Engineer: The target is an ArsR family transcriptional regulator from Bacillota.

Target sequence: MKELVEICKALSDENRITIFKRLAYGELCVCDILENLNLSQPTVSHHLKVLYQADLIHVEKRGKWKYYSINNEKVIETKQFFEMILNRSLDIEIKHCDSDCDGTR

Starting minibinder: SDDILDIFIDIAVALLPSPKLDPEVLEAVASLLTTLVKQLGMSKEQLEKIKEELKKAGDKNPKAREPVEKVIKAIDSLS

The two are predicted to dock like this:
Amino acid sequence: MKELVEICKALSDENRITIFKRLAYGELCVCDILENLNLSQPTVSHHLKVLYQADLIHVEKRGKWKYYSINNEKVIETKQFFEMILNRSLDIEIKHCDSDCDGTR
Amino acid sequence: SDDILDIFIDIAVALLPSPKLDPEVLEAVASLLTTLVKQLGMSKEQLEKIKEELKKAGDKNPKAREPVEKVIKAIDSLS
């Protein structure tokens, strides 16, 4: 629940939603993000930090440039958590262990 | 893709009727939904469908009534 609150807070800003929406079409660097926003670079960098701290985006350094992309794994994880909440009464009767310590360990 | 933000809309709408969520969670979810409806350029049909689900959520979950009313007011301000 605290994690969901952090995700909600990170996305509850008009500029951060705009940035997040653009990243859904592919990764961008800061210059690309600035192109369509009437914001300073420090302000955009702050918004990116907020999204990153909520684990909603990834950052990758390629040479001198940083590239930002959606953390699809976090989005899927959040959707799965919501599905668990909706099926609470059924979840009591359905007990699966589909992870038998994963073969990687 | 556009499906990511639709997922967050669906999550927000589905969580509000839950009686087991604390008011802090419900308020955060409603705030997210308010931001999404303002930013995504949704059709009048989509907004009306969301309003119908929100009214049901507020009726089902008294703790969500105030947060739901805030979202409905925000949707009404778009029209």
């Amino acid at each position: 629940m605290k994690e969901l609150v952090e995700i909600c807070k990170a996305l509850s800003d008009e500029n951060r939603i705009t940035i997040f929406k653009r990243l859904a079409y592919g990764e961008l660097c800061v210059c690309d993000i600035l192109e369509n926003l009437n914001l300073s670079q420090p302000t955009v960098s702050h918004h990116l930090k907020v999204l990153y701290q909520a684990d909603l985006i990834h950052v990758e350094k390629r040479g001198k440039w940083k590239y930002y992309s959606i953390n699809n794994e976090k989005v899927i994880e959040t959707k799965q958590f919501f599905e668990m909440i909706l099926n609470r009464s059924l979840d009591i009767e359905i007990k699966h262990c589909d992870s038998d310590c994963d073969g990687t360990r | 893709s556009d499906d990511i933000l639709d997922i967050f809309i669906d999550i927000a709408v589905a969580l509000l009727p839950s009686p087991k969520l604390d008011p802090e969670v419900l308020e955060a979810v409603a705030s997210l939904l308010t931001t999404l409806v303002k930013q995504l350029g949704m059709s009048k049909e989509q907004l009306e469908k969301i309003k119908e689900e929100l009214k049901k959520a507020g009726d089902k979950n008294p703790k969500a009534r105030e947060p739901v009313e805030k979202v409905i007011k925000a949707i009404d301000s778009l029209s």

Analyst: Every structure and binding outcome here comes from prediction, not measurement.

Engineer: The first round is T35S, in the binder's second helix, where threonine touches target S12, D13 and I17. Does it improve or worsen predicted binding?

Analyst: It worsens it greatly. Serine keeps S12 and hydrogen-bonds to D13's backbone but loses I17. In this setting, threonine's methyl probably supplies useful packing.

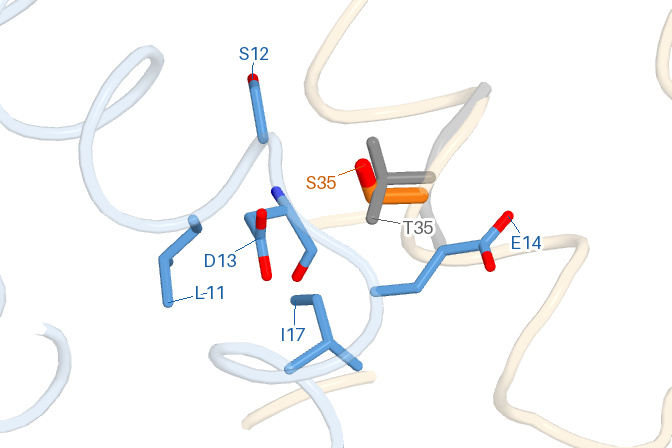
Binder T35S near target S12, D13 and I17, with the old side chain gray, the new one orange and target residues blue. These views use one predicted model apiece and draw its polar contacts as dashes; the text goes by what most predictions agree on, which may be fewer bonds.

Engineer: Assume S1F, L5Q, E24L and L40R are introduced. S1 bonds to target A24 through the backbone, L5 contacts F20 and K21, E24 grazes V5 and K9, and L40 meets K21. Is binding predicted to drop?

Analyst: Yes, sharply, and no reliable complex emerges. Polar glutamine may suit F20 poorly, but any of the four could be responsible.

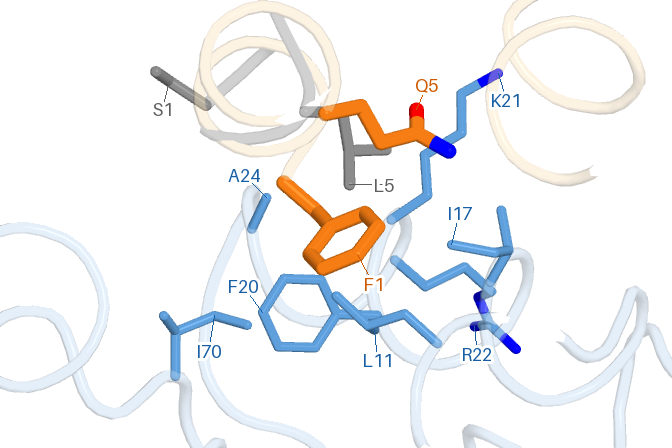
S1F and L5Q, overlaid on the earlier pose, near target F20, K21 and A24.

Engineer: Any penalty from I11K, E24D and L32I? Binder I11 rests on target K79 and F82, and E24 skims V5 and K9. L32 contacts target C8 and L11, with a backbone hydrogen bond to S12.

Analyst: A large predicted penalty, with the binder's placement uncertain. Lysine beside K79 or altered branching at 32 could be costly, though neither is isolated.

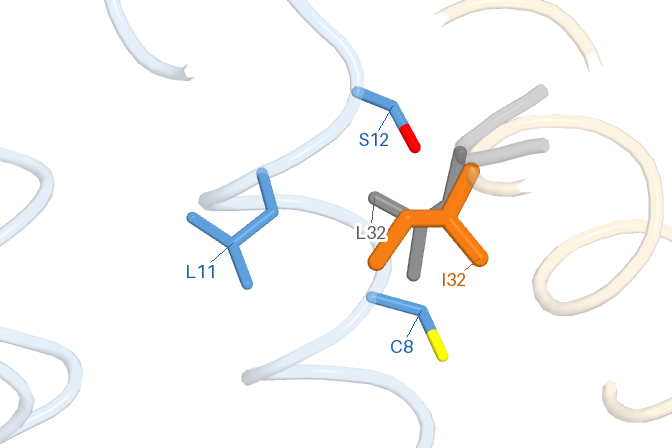
L32I beside target C8, L11 and S12.

Engineer: Does S18K hurt? That binder loop serine has no lasting target contact.

Analyst: No, predicted binding is essentially unchanged. Lysine reaches target L86, apparently adding too little to matter, so we keep the parent sequence.

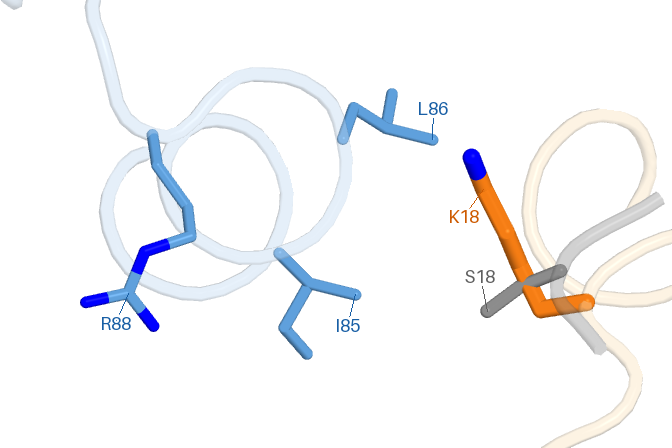
S18K near target I85, L86 and R88.

Engineer: Do K20D and T35S together improve or worsen binding? Loop residue K20 has no steady partner, while T35 touches target S12, D13 and I17.

Analyst: They worsen it in the prediction. D20 finds no partner either, and S35 retains only S12. Binder Q39 gains a hydrogen bond to target T18, which seemingly doesn't offset the lost packing.

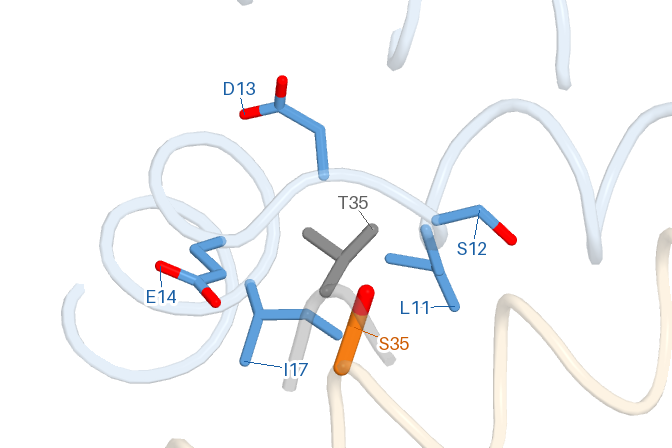
T35S beside target S12, D13 and I17.

Engineer: Assume F8L, in the binder's first helix, where phenylalanine sits against target I7, L11 and V75. Is binding predicted to drop?

Analyst: Yes, steeply, leaving no dependable pose. Leucine is hydrophobic too, so this patch probably needs the ring's size and flat shape.

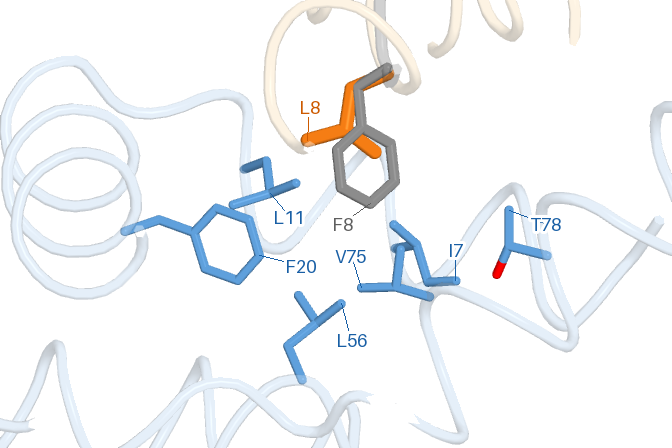
F8L among target I7, L11, F20 and V75.

Engineer: Any penalty from I4N, D10E and E24Q? Binder I4 contacts target F20 and V75, D10 has no regular contact, and E24 brushes V5 and K9.

Analyst: Yes, a heavy predicted one, and the docking is unresolved. A polar amide against hydrophobic residues is a plausible cause, but the three mutations can't be separated.

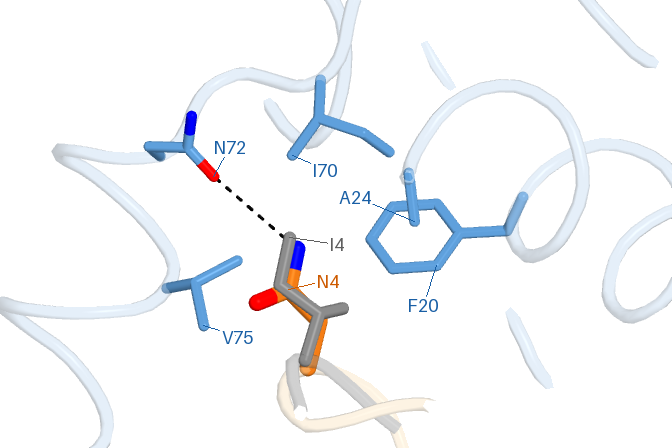
I4N near target F20, I70 and V75.

Engineer: Does I7T hurt? This first-helix isoleucine leans on target K79.

Analyst: No, modelled binding stays about level. Threonine still touches K79, though binder I4 and F8 shed some contacts. The position seems to tolerate a smaller, more polar residue, but the parent sequence stands.

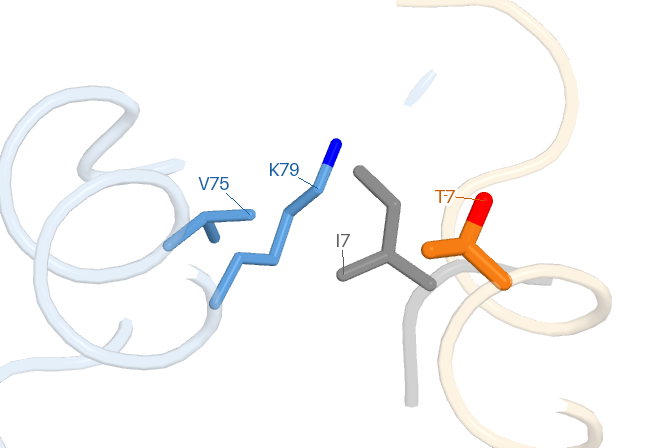
I7T beside target V75 and K79.

Engineer: Do V29I and Q39Y, in the second helix, improve or worsen binding? V29 grazes target C8, and Q39 lies against E14 and I17.

Analyst: They improve predicted binding, and both enter the parent sequence. I29 lightly touches target L4 and C8, while Y39 rests on E14. Larger side chains may fill the interface better, though the contacts show no clear gain and neither mutation can take sole credit.

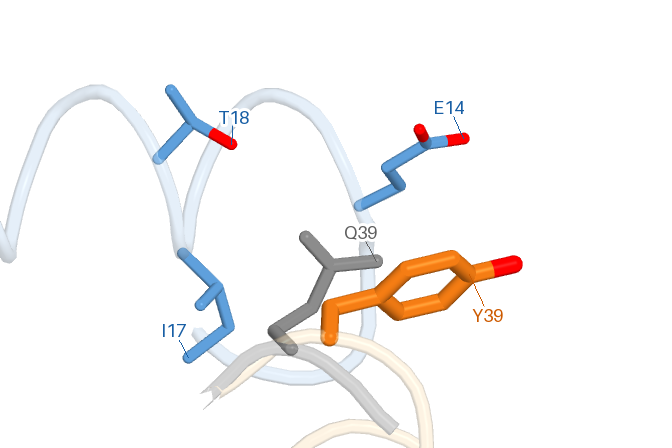
Q39Y near target E14, I17 and T18.

Engineer: Assume I11L, where the binder's isoleucine now contacts target T78 and F82. Is binding predicted to drop?

Analyst: No, it stays level, and isoleucine remains. Leucine meets K79 and F82. Gains near target L86 and S89 may balance losses at Y25, F20 and I70.

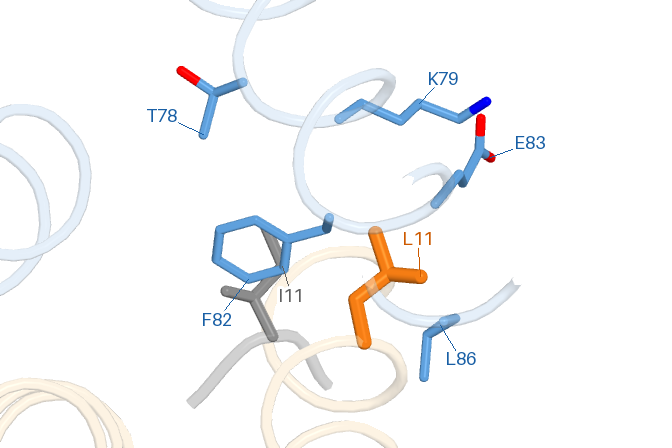
I11L among target T78, K79 and F82.

Engineer: Any penalty from S1Q with I11V? Binder S1 just reaches target Y25, and I11 contacts T78 and F82.

Analyst: Yes, a predicted penalty. Q1 holds no contact, and V11 keeps only F82. Valine may be too short, though Q1 could contribute.

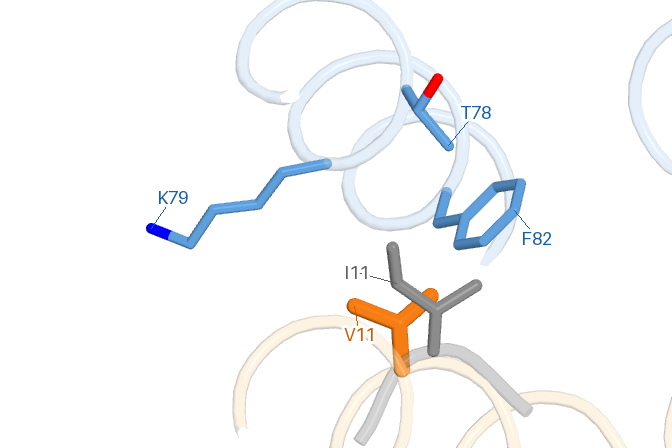
I11V near target T78, K79 and F82.

Engineer: Does I4M hurt? Binder I4 nestles among target F20, I70 and V75.

Analyst: Yes, predicted binding falls drastically, with no trustworthy pose. Methionine is hydrophobic but longer and more flexible, so the site probably favors isoleucine's compact, branched shape.

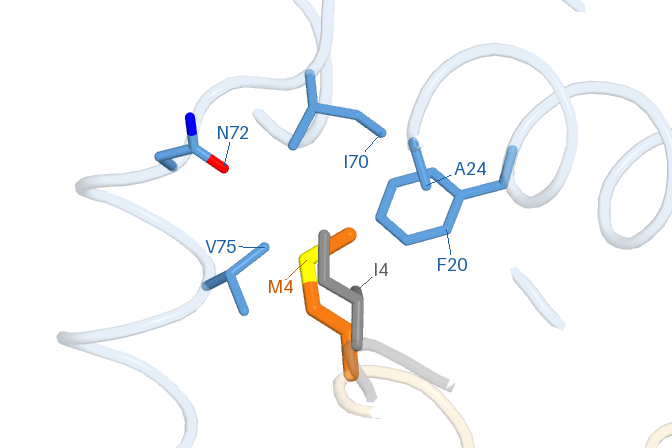
I4M among target F20, I70 and V75.

Engineer: Does L40V improve or worsen binding? Just past the binder's second helix, L40 now only brushes target I17 and K21.

Analyst: It improves the prediction and joins the parent sequence. V40's backbone hydrogen-bonds to K21, binder Y39 reaches target I17, and binder L15 reaches L86. The shorter side chain may let this end settle closer.

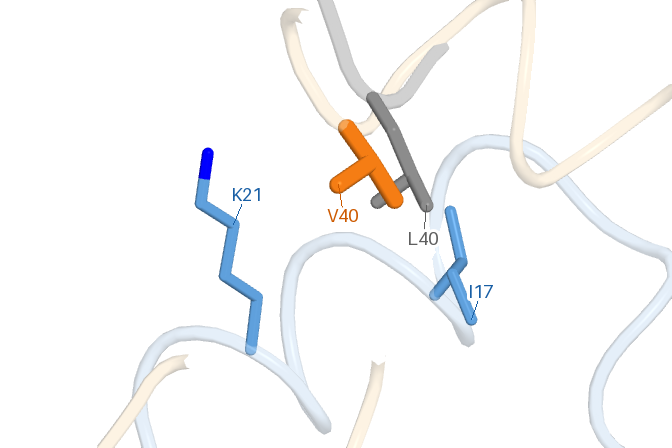
L40V beside target I17 and K21.

Engineer: Assume D2P, I11L and V25E. Binder D2 touches and hydrogen-bonds to target Y25, I11 contacts K79 and F82, and V25 meets M1, L4 and V5. Is binding predicted to drop?

Analyst: No, it's predicted to rise, and all three are kept. P2 rests on Y25, binder L11 keeps both partners, and E25 retains L4 and V5. I11L was neutral earlier, which hints at the other two. Proline may steady the helix start, and glutamate may suit the target's lysine-bearing N-terminal region.

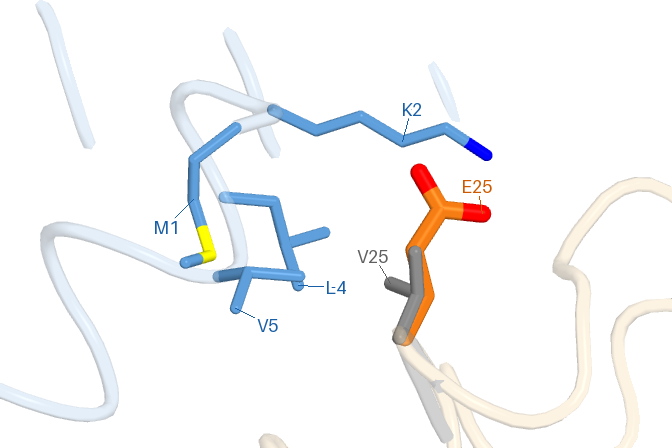
V25E near target M1, K2, L4 and V5.

Engineer: Any penalty from L15A, S18K, K20D and T35S? Binder L15 contacts target F82, I85 and L86, and S18 grazes I85. K20 has no steady partner, and T35 touches S12, D13 and I17.

Analyst: None; it's a predicted bonus, and all four carry forward. A15 recedes, while K18 lies against I85 and L86 and bonds to L86's backbone. D20 contacts target R88, with a backbone hydrogen bond, and binder E24 gains a salt bridge to K9. S35 keeps only S12.

Alanine may make room for the loop to approach the target. S18K was neutral alone and K20D with T35S was unfavorable, so context seems to matter, and S35 may simply be tolerated here.

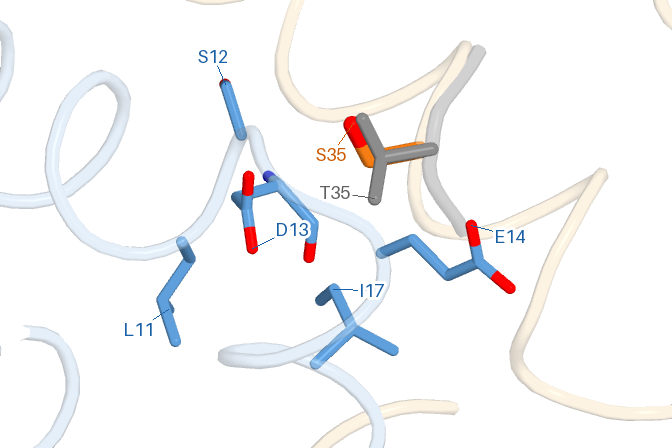
T35S near target S12, D13 and I17.

Engineer: Do A14E and E66R hurt? First-helix A14 touches target L86, while E66, in the fourth helix, has no stable contact.

Analyst: No, predicted binding is essentially unchanged, and neither is kept. E14 on the binder still touches L86, and R66 finds no partner. The new charges apparently have little to pair with.

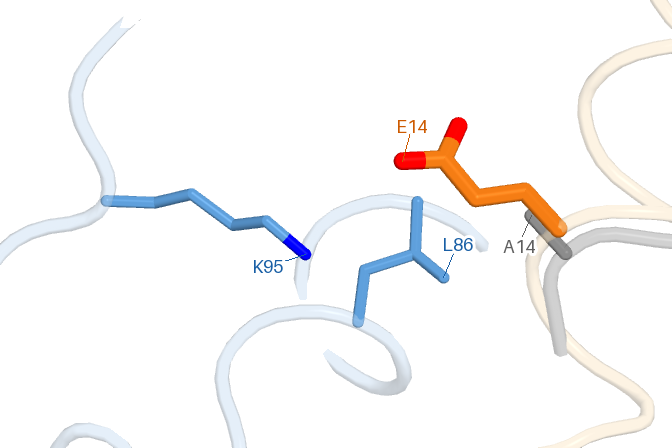
A14E near target L86 and K95.

Engineer: Do D6E, L36Y and K73A improve or worsen binding? Of these binder residues, only L36 has a steady partner, target I17.

Analyst: Neither; the prediction is neutral, so the parent sequence stays. Y36 keeps I17, and the other two remain unengaged. Added packing by binder I4, L5 and E25 may offset lost polar bonds to target R88 and S12.

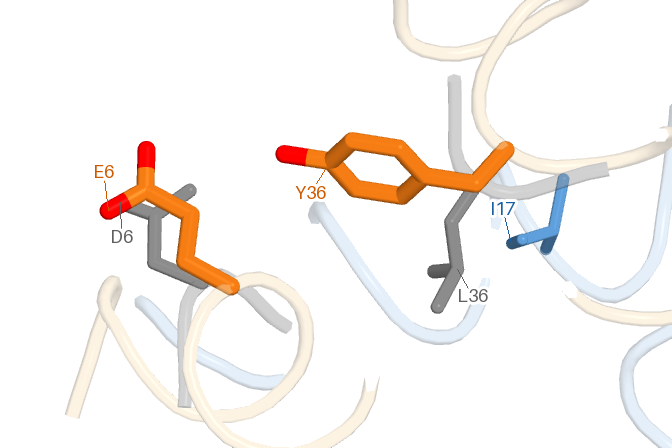
L36Y and D6E, with target I17.

Engineer: Which design is best overall?

Analyst: The one from round 15, with a confidently modelled interface and far better predicted binding than the start. It carries D2P, I11L, L15A, S18K, K20D, V25E, V29I, T35S, Q39Y and L40V.

Final sequence: SPDILDIFIDLAVAALPKPDLDPEELEAIASLLTSLVKYVGMSKEQLEKIKEELKKAGDKNPKAREPVEKVIKAIDSLS

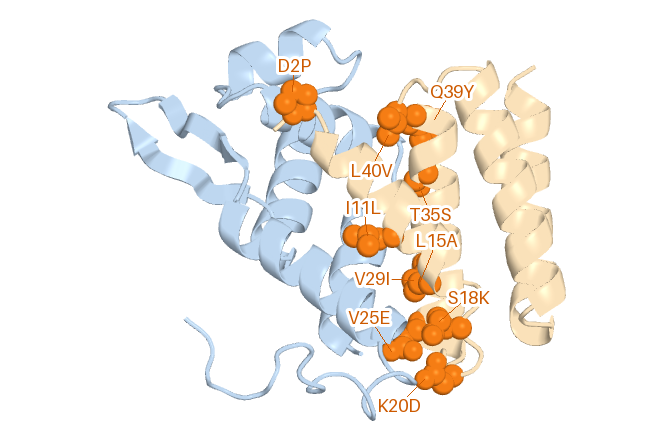
The final complex, with the target pale blue, the binder pale orange and side chains that differ from the start as orange spheres.

Engineer: What does this target want from a binder?

Analyst: The predictions favor a closely fitted hydrophobic core. On the binder's first helix, that means I4 against target V75, F8 against target L11, V75 and T78, and isoleucine or leucine at 11 against F82. Binder L5 covers target F20, and the second helix places L32 on C8 and L11, and Y39 on E14 and I17. Just beyond, valine at 40 is preferred to leucine.

Around that core, the favored design has binder K18 against target I85 and L86, D20 and E25 engaging R88, and E24 pairing with K2 and K9, although these charged residues' individual contributions are unresolved.

The predictions argue against methionine at binder position 4, leucine at 8, and T35S alone in the starting design. Polar residues at 4, 5 or 11, valine at 11 and isoleucine at 32 also look risky, though each appears only alongside other mutations.